# Mutating a minibinder against a 2Fe-2S protein

The target was a 2Fe-2S iron-sulfur cluster binding domain-containing protein from Pseudomonadota.

Target sequence: MPKLVVTNREGETSEIDVENGLTVMEAIRDNGFDELLALCGGCCSCATCHIYVDGSETAGMSEMSEDEDDLLESSDHRKETSRLSCQVPLTPELDGLKVTIAPED

Starting binder sequence: PSLEEIQRMRRRALREMQRALDRPGLSESDRARIRAHYAAIFRRIVLMVREWKRRERARAAAQ

Nothing was measured in the lab: every structure and every effect on binding described here is a computed prediction.

## Q to R at position 7

Changing Q to R at position 7, in the binder's first helix, was computed to be favorable. Glutamine had hydrogen-bonded to the backbone of the target's E73 and S75 and rested against S74. Arginine kept all of that, added a salt bridge to E73, and extended its reach to D76. A long, positive side chain seems well suited to this acidic stretch. The mutant became the incumbent, the design that subsequent mutations built on.

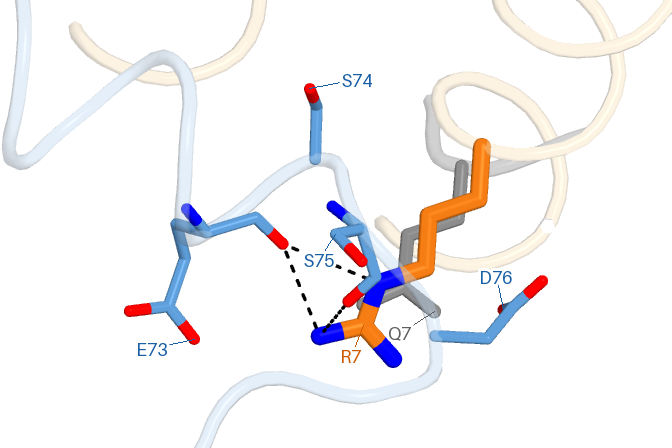
Q to R at position 7, with the old side chain in gray, the new one in orange, and the target's E73, S74, S75 and D76 in blue. Each close-up shows one of several predicted models, with close polar atoms joined by dashes; the discussion ignores those that don't recur across predictions.

## R to I at position 11, R to F at position 50

With R to I at position 11 and R to F at position 50, the mutant ranked far lower and could not be placed reliably on the target. The binder's R11 had formed a salt bridge with target D76, while R50, on the second helix, had paired with E66, D67 and D70. Hydrophobic replacements presumably left these carboxylates without partners. The incumbent stayed.

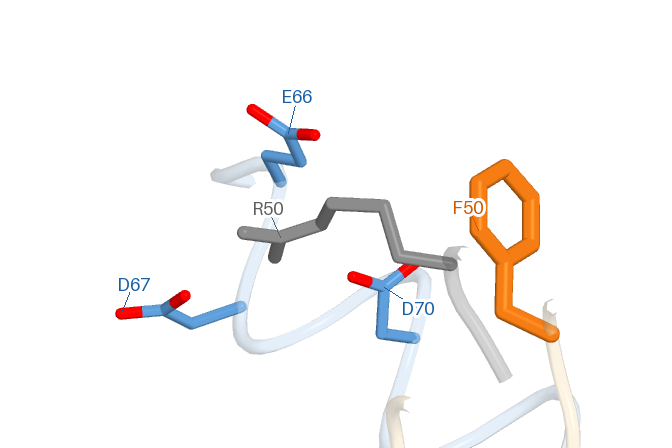
R to F at position 50, shown with the target's E66, D67 and D70.

## E to Q at position 16, K to R at position 53

The modelled interaction got stronger with E to Q at position 16 and K to R at position 53, and both were carried forward. The contacts offered little explanation. Position 16 had no lasting contact either way, and R53 kept the lysine's salt bridges to target D69 and D70, along with its proximity to the like-charged R78. The binder's L3 even lost touch with E73. Removing a negative charge may have helped against so acidic a partner.

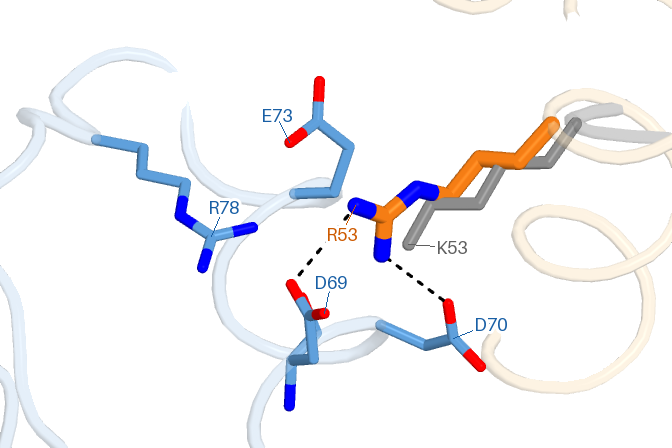
K to R at position 53, beside the target's D69, D70, E73 and R78.

## R to H at position 11, V to R at position 46

Combining R to H at position 11 with V to R at position 46 was expected to reduce affinity sharply, and neither was kept. Histidine made a hydrogen bond to target D76 in place of the salt bridge. R46 still touched target L71, as valine had, and paired with D67, but the binder's R43 lost its own bridge to that aspartate. The new charge appears to have merely displaced an existing one.

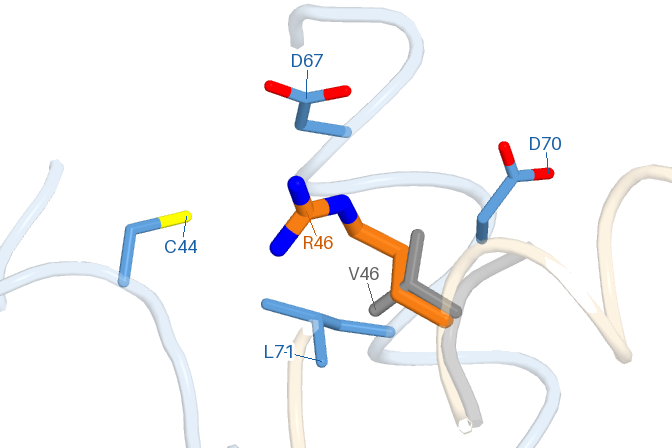
V to R at position 46, among the target's C44, D67, D70 and L71.

## R to F at position 10, A to E at position 32

The mutant carrying R to F at position 10 and A to E at position 32 ranked about level with the incumbent, which remained in place. R10 had hydrogen-bonded to target S74 and the backbone of C46 and A47, and formed a salt bridge with D105. Phenylalanine instead nestled against A47, L71 and S74, while the binder's L21 picked up target L39. Position 32 stayed clear of the target. Nonpolar contact may have roughly compensated for the lost polar bonds.

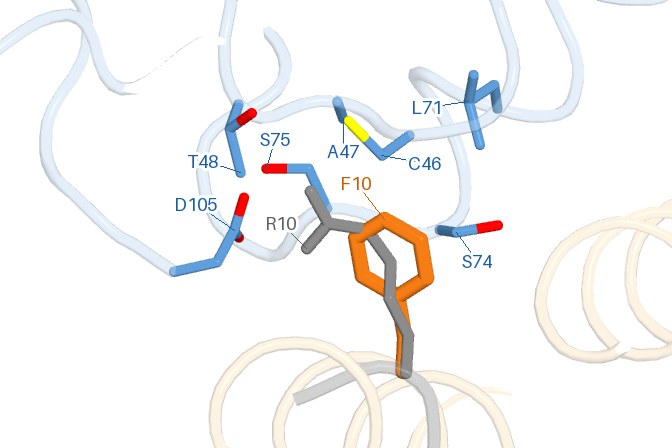
R to F at position 10, with the target's C46, A47, T48, L71, S74, S75 and D105.

## R to F at position 10, L to T at position 14

Pairing R to F at position 10 with L to T at position 14 ranked higher, giving a new incumbent. F10 again settled against target A47, L71 and S74, and the binder's L21 again reached L39. Leucine 14 had leaned on target T48, whereas threonine only grazed T48 and L39. The difference from the previous mutant lay in gaining T14 or omitting E32. A smaller neighbor might accommodate the ring better, but the contacts did not establish that.

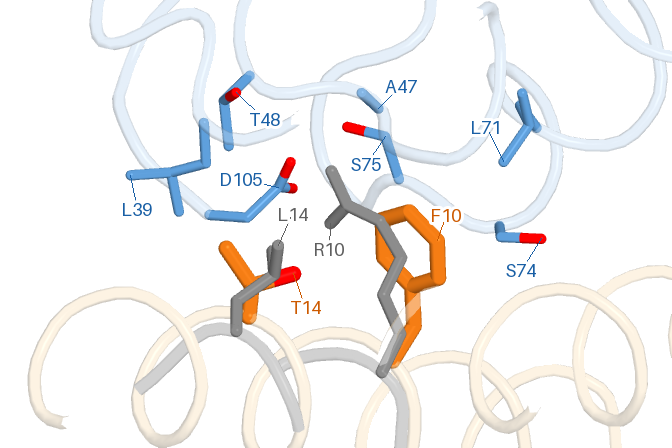
R to F at position 10 and L to T at position 14, near the target's L39, A47, T48, L71, S74, S75 and D105.

## R to Q at position 11, R to K at position 43

Introducing R to Q at position 11 and R to K at position 43 weakened the modelled interaction, so both were dropped. Q11 stayed against target D105 but could not form the salt bridge to D76, and K43 only brushed D67, arginine's former partner. The binder's R7 took over D76 while losing its hydrogen bond to S75, and F10 slipped off L71. Even a swap that preserves charge can forfeit an ion pair.

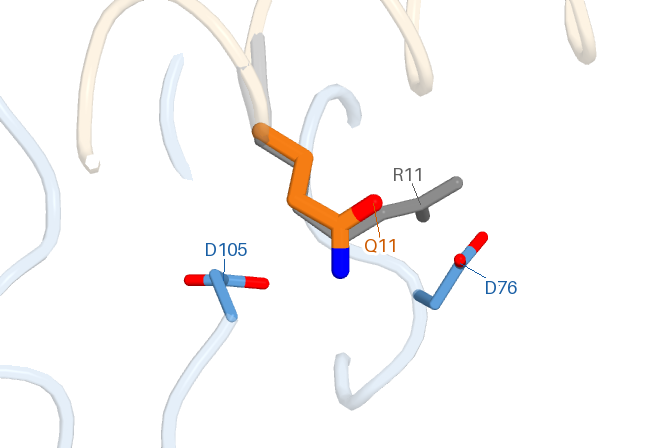
R to Q at position 11, next to the target's D76 and D105.

## F to S at position 10, R to Q at position 53

Together, F to S at position 10 and R to Q at position 53 were computed to be highly unfavorable, leaving no trustworthy binding geometry. Serine is probably too small to fill the ring's place against target A47, L71 and S74, and glutamine lacks the charge that paired with D69 and D70. Either loss could have been responsible, and the incumbent stood.

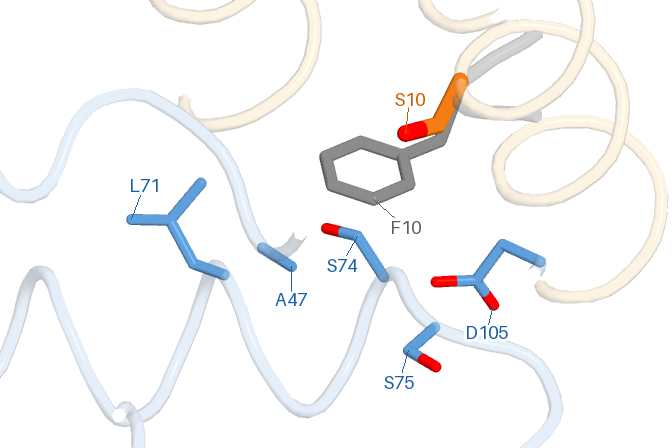
F to S at position 10, laid onto the earlier design's pose, with the target's A47, L71, S74, S75 and D105.

## R to K at position 7, R to K at position 53

A mutant with R to K at both position 7 and position 53 ranked lower and was set aside. K53 reproduced the arginine's contacts. K7, however, only touched target S74, losing the salt bridge to E73 and the backbone hydrogen bonds, and the binder's F10 lost L71. This suggests that position 7 benefits from more than charge: arginine's broad guanidinium group can donate hydrogen bonds in several directions at once.

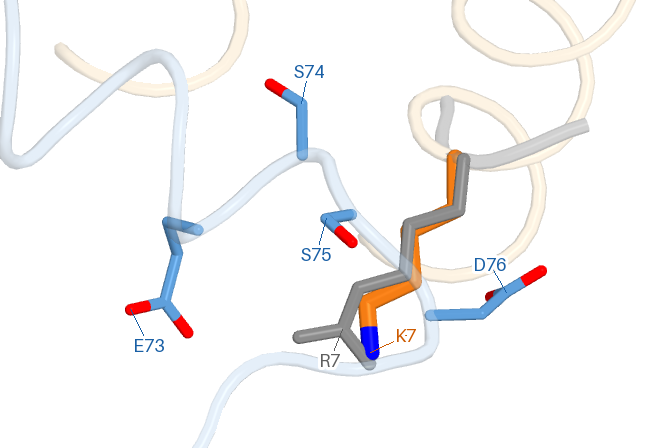
R to K at position 7, facing the target's E73, S74, S75 and D76.

## R to H at position 7, R to E at position 35

The combination of R to H at position 7 and R to E at position 35 was expected to reduce affinity greatly, and the incumbent held. H7 hydrogen-bonded to target D76 and the E73 backbone but made no salt bridge. E35, normally unable to donate a hydrogen bond, lost the one arginine had made to the target's L39 backbone. Added contacts from the binder's F10 and R15 to D105 did not make up for it, perhaps because both mutations made the binder less positive.

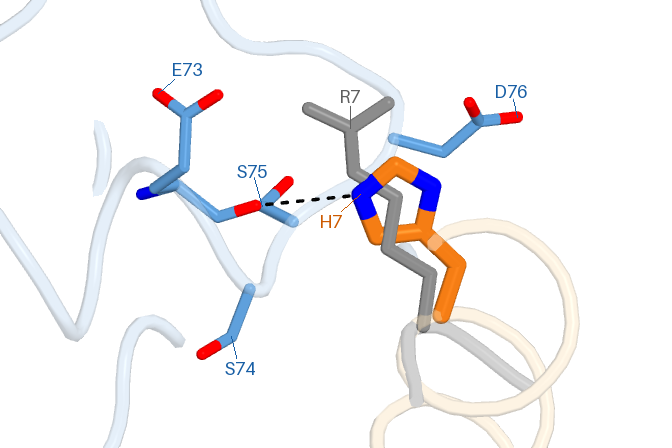
R to H at position 7, alongside the target's E73, S74, S75 and D76.

## T to V at position 14, R to Q at position 53

The ranking fell far below the incumbent's with T to V at position 14 and R to Q at position 53, and no dependable complex emerged. Valine is about the size of threonine, which had hardly met the target. Suspicion therefore falls on losing the salt bridges to target D69 and D70, especially as Q53 had appeared in an earlier collapse, though it was never tested alone. Both mutations were discarded.

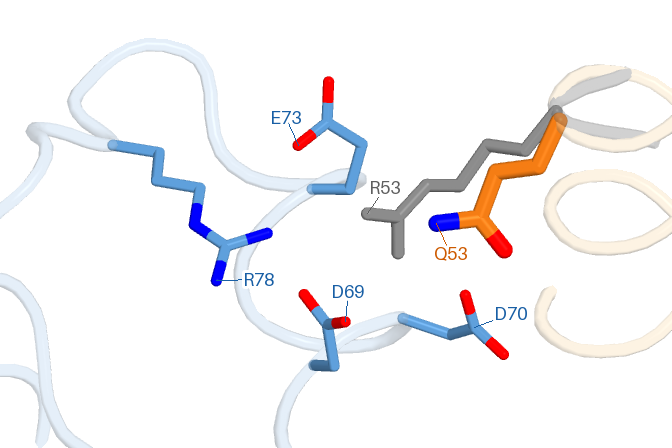
R to Q at position 53, laid onto the earlier design's pose, with the target's D69, D70, E73 and R78.

## Q to R at position 18, R to Q at position 35

Making Q to R at position 18 and R to Q at position 35 was expected to enhance affinity, and this mutant became the incumbent. Q18 had lain against target L37 and L39; arginine kept L37 and reached E104 for a new salt bridge. Q35 preserved the hydrogen bond to the L39 backbone, which needs a donor but no charge. The binder's F10 also gained S75 and D105, and R15 bonded to the D105 backbone. In effect, a positive charge moved to where it had an acidic partner.

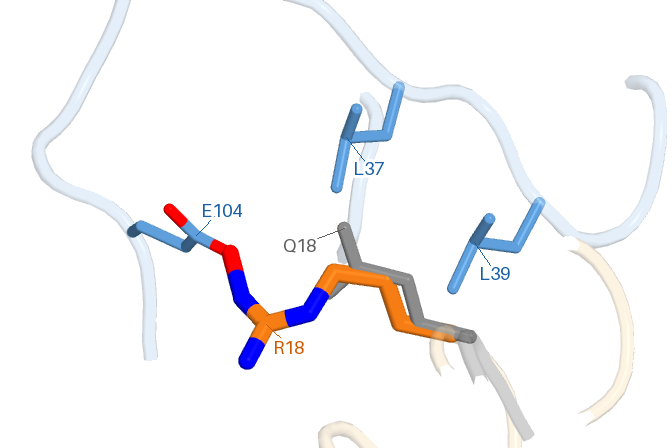
Q to R at position 18, with the target's L37, L39 and E104.

## F to K at position 42

On its own, F to K at position 42 was computed to be unfavorable and was not retained. The phenylalanine, on the second helix, had covered target S45 and C46. Lysine hydrogen-bonded to the C46 backbone but lost S45, while the binder's R7 and F10 also shed contacts. This uncharged patch appears to prefer a broad nonpolar face, even on a target rich in acids.

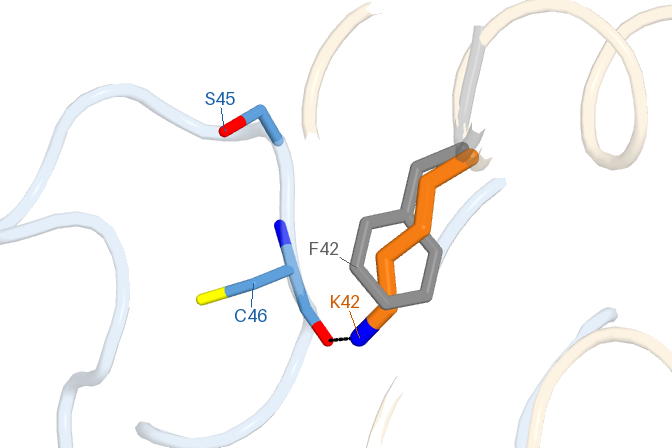
F to K at position 42, against the target's S45 and C46.

## R to H at position 11, A to N at position 39

The modelled interaction became much weaker with R to H at position 11 and A to N at position 39, leaving the incumbent unchanged. H11 gave up the salt bridge to target D76 and hydrogen-bonded to the D105 backbone, which the binder's R15 released. N39 met target S45 more fully than alanine had. Every mutant lacking R11 had ranked lower, pointing to its salt bridge, although each also carried another mutation.

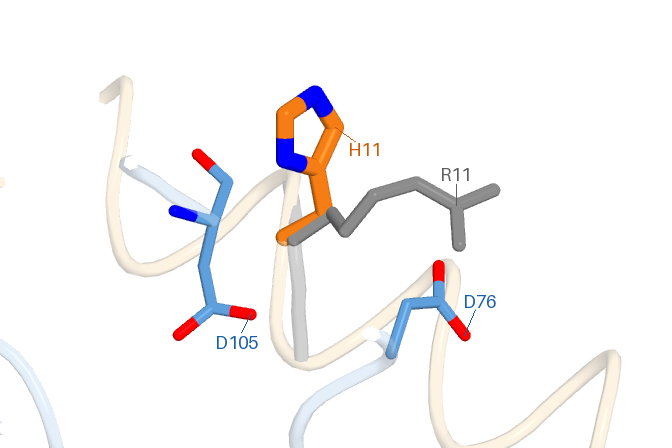
R to H at position 11, near the target's D76 and D105.

## I to L at position 45, V to L at position 49

The mutant with I to L at position 45 and V to L at position 49 ranked higher and took over as incumbent. Position 45 lost its faint contact with target S74, and L49 lay against E73 and S74 just as valine had. Elsewhere, the binder's R7 gained a salt bridge to D76, R53 gained one to E73, and R18 reached L39, while F10 lost A47, S75 and D105. Leucine favors helices more than the β-branched residues it replaced, and may have subtly reseated the binder.

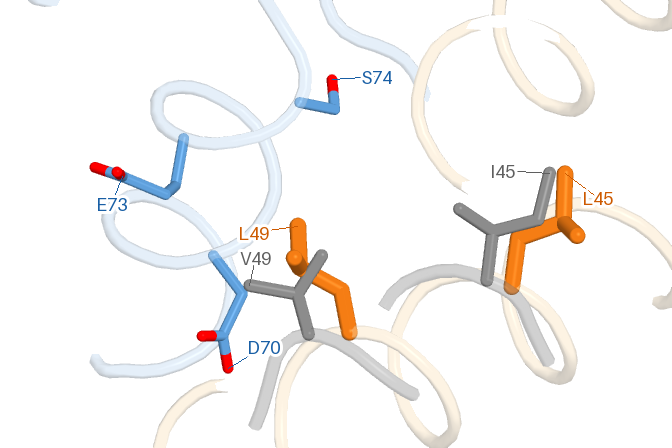
V to L at position 49 and I to L at position 45, with the target's D70, E73 and S74.

## R to N at position 43, L to Y at position 49

Changing R to N at position 43 and L to Y at position 49 was computed to be strongly unfavorable, with no convincing placement on the target. Short, neutral asparagine could not replace the salt bridge to target D67, and tyrosine may have been too bulky against E73 and S74. Neither was adopted.

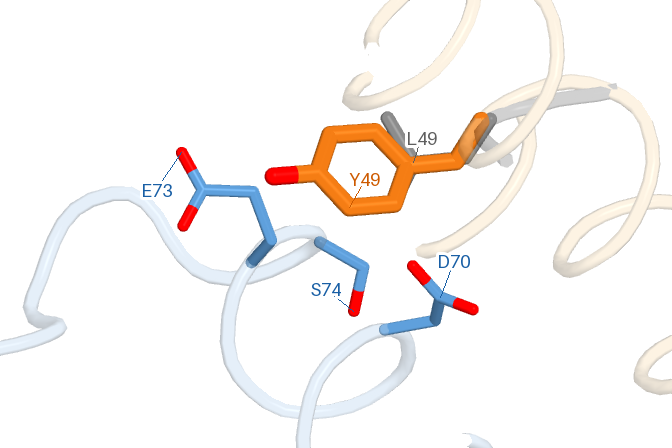
L to Y at position 49, laid onto the earlier design's pose, with the target's D70, E73 and S74.

## What this target wants from a binder

The best design overall was the incumbent that acquired L45 and L49. It ranked far higher than the start and had a confidently predicted interface.

Final binder sequence: PSLEEIRRMFRRATRQMRRALDRPGLSESDRARIQAHYAAIFRRLVLMLREWRRRERARAAAQ

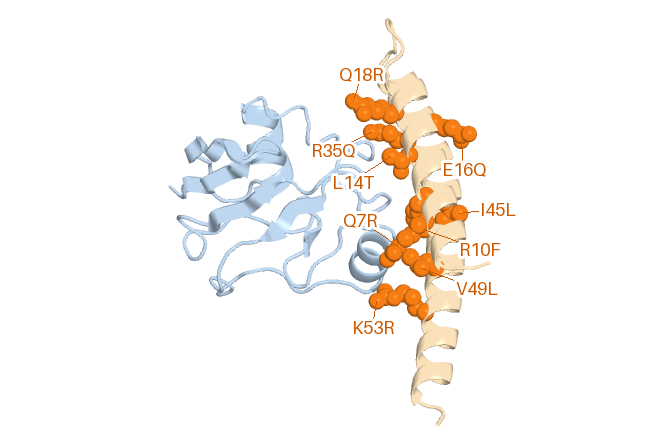
The final complex, with the target in pale blue, the binder in pale orange, and side chains that differ from the start as orange spheres.

The predictions favored arginines facing the target's acids. On the binder's first helix, R7 paired with E73 and D76, R11 with D76, and R18 with E104. On the second, R43, R50 and R53 engaged the acidic run from E66 to E73. Only position 7 was improved in isolation, so the other preferences are less certain.

Between those charges, the favored binder had nonpolar side chains: aromatic F10 against target S74 and F42 against S45 and C46, compact V46 against L71, and L49 beside E73 and S74. The target's L39 was met by binder M17 and L21, with a neutral donor at position 35 sufficing for its backbone.

The predictions argued against replacing arginines that bridged the target's acids, even with lysine, unless a good nonpolar fit took over, as at position 10. They also disfavored mutants with positive charge at nonpolar positions 42 or 46, a tiny residue at 10, an acid at 35, or a bulky ring at 49.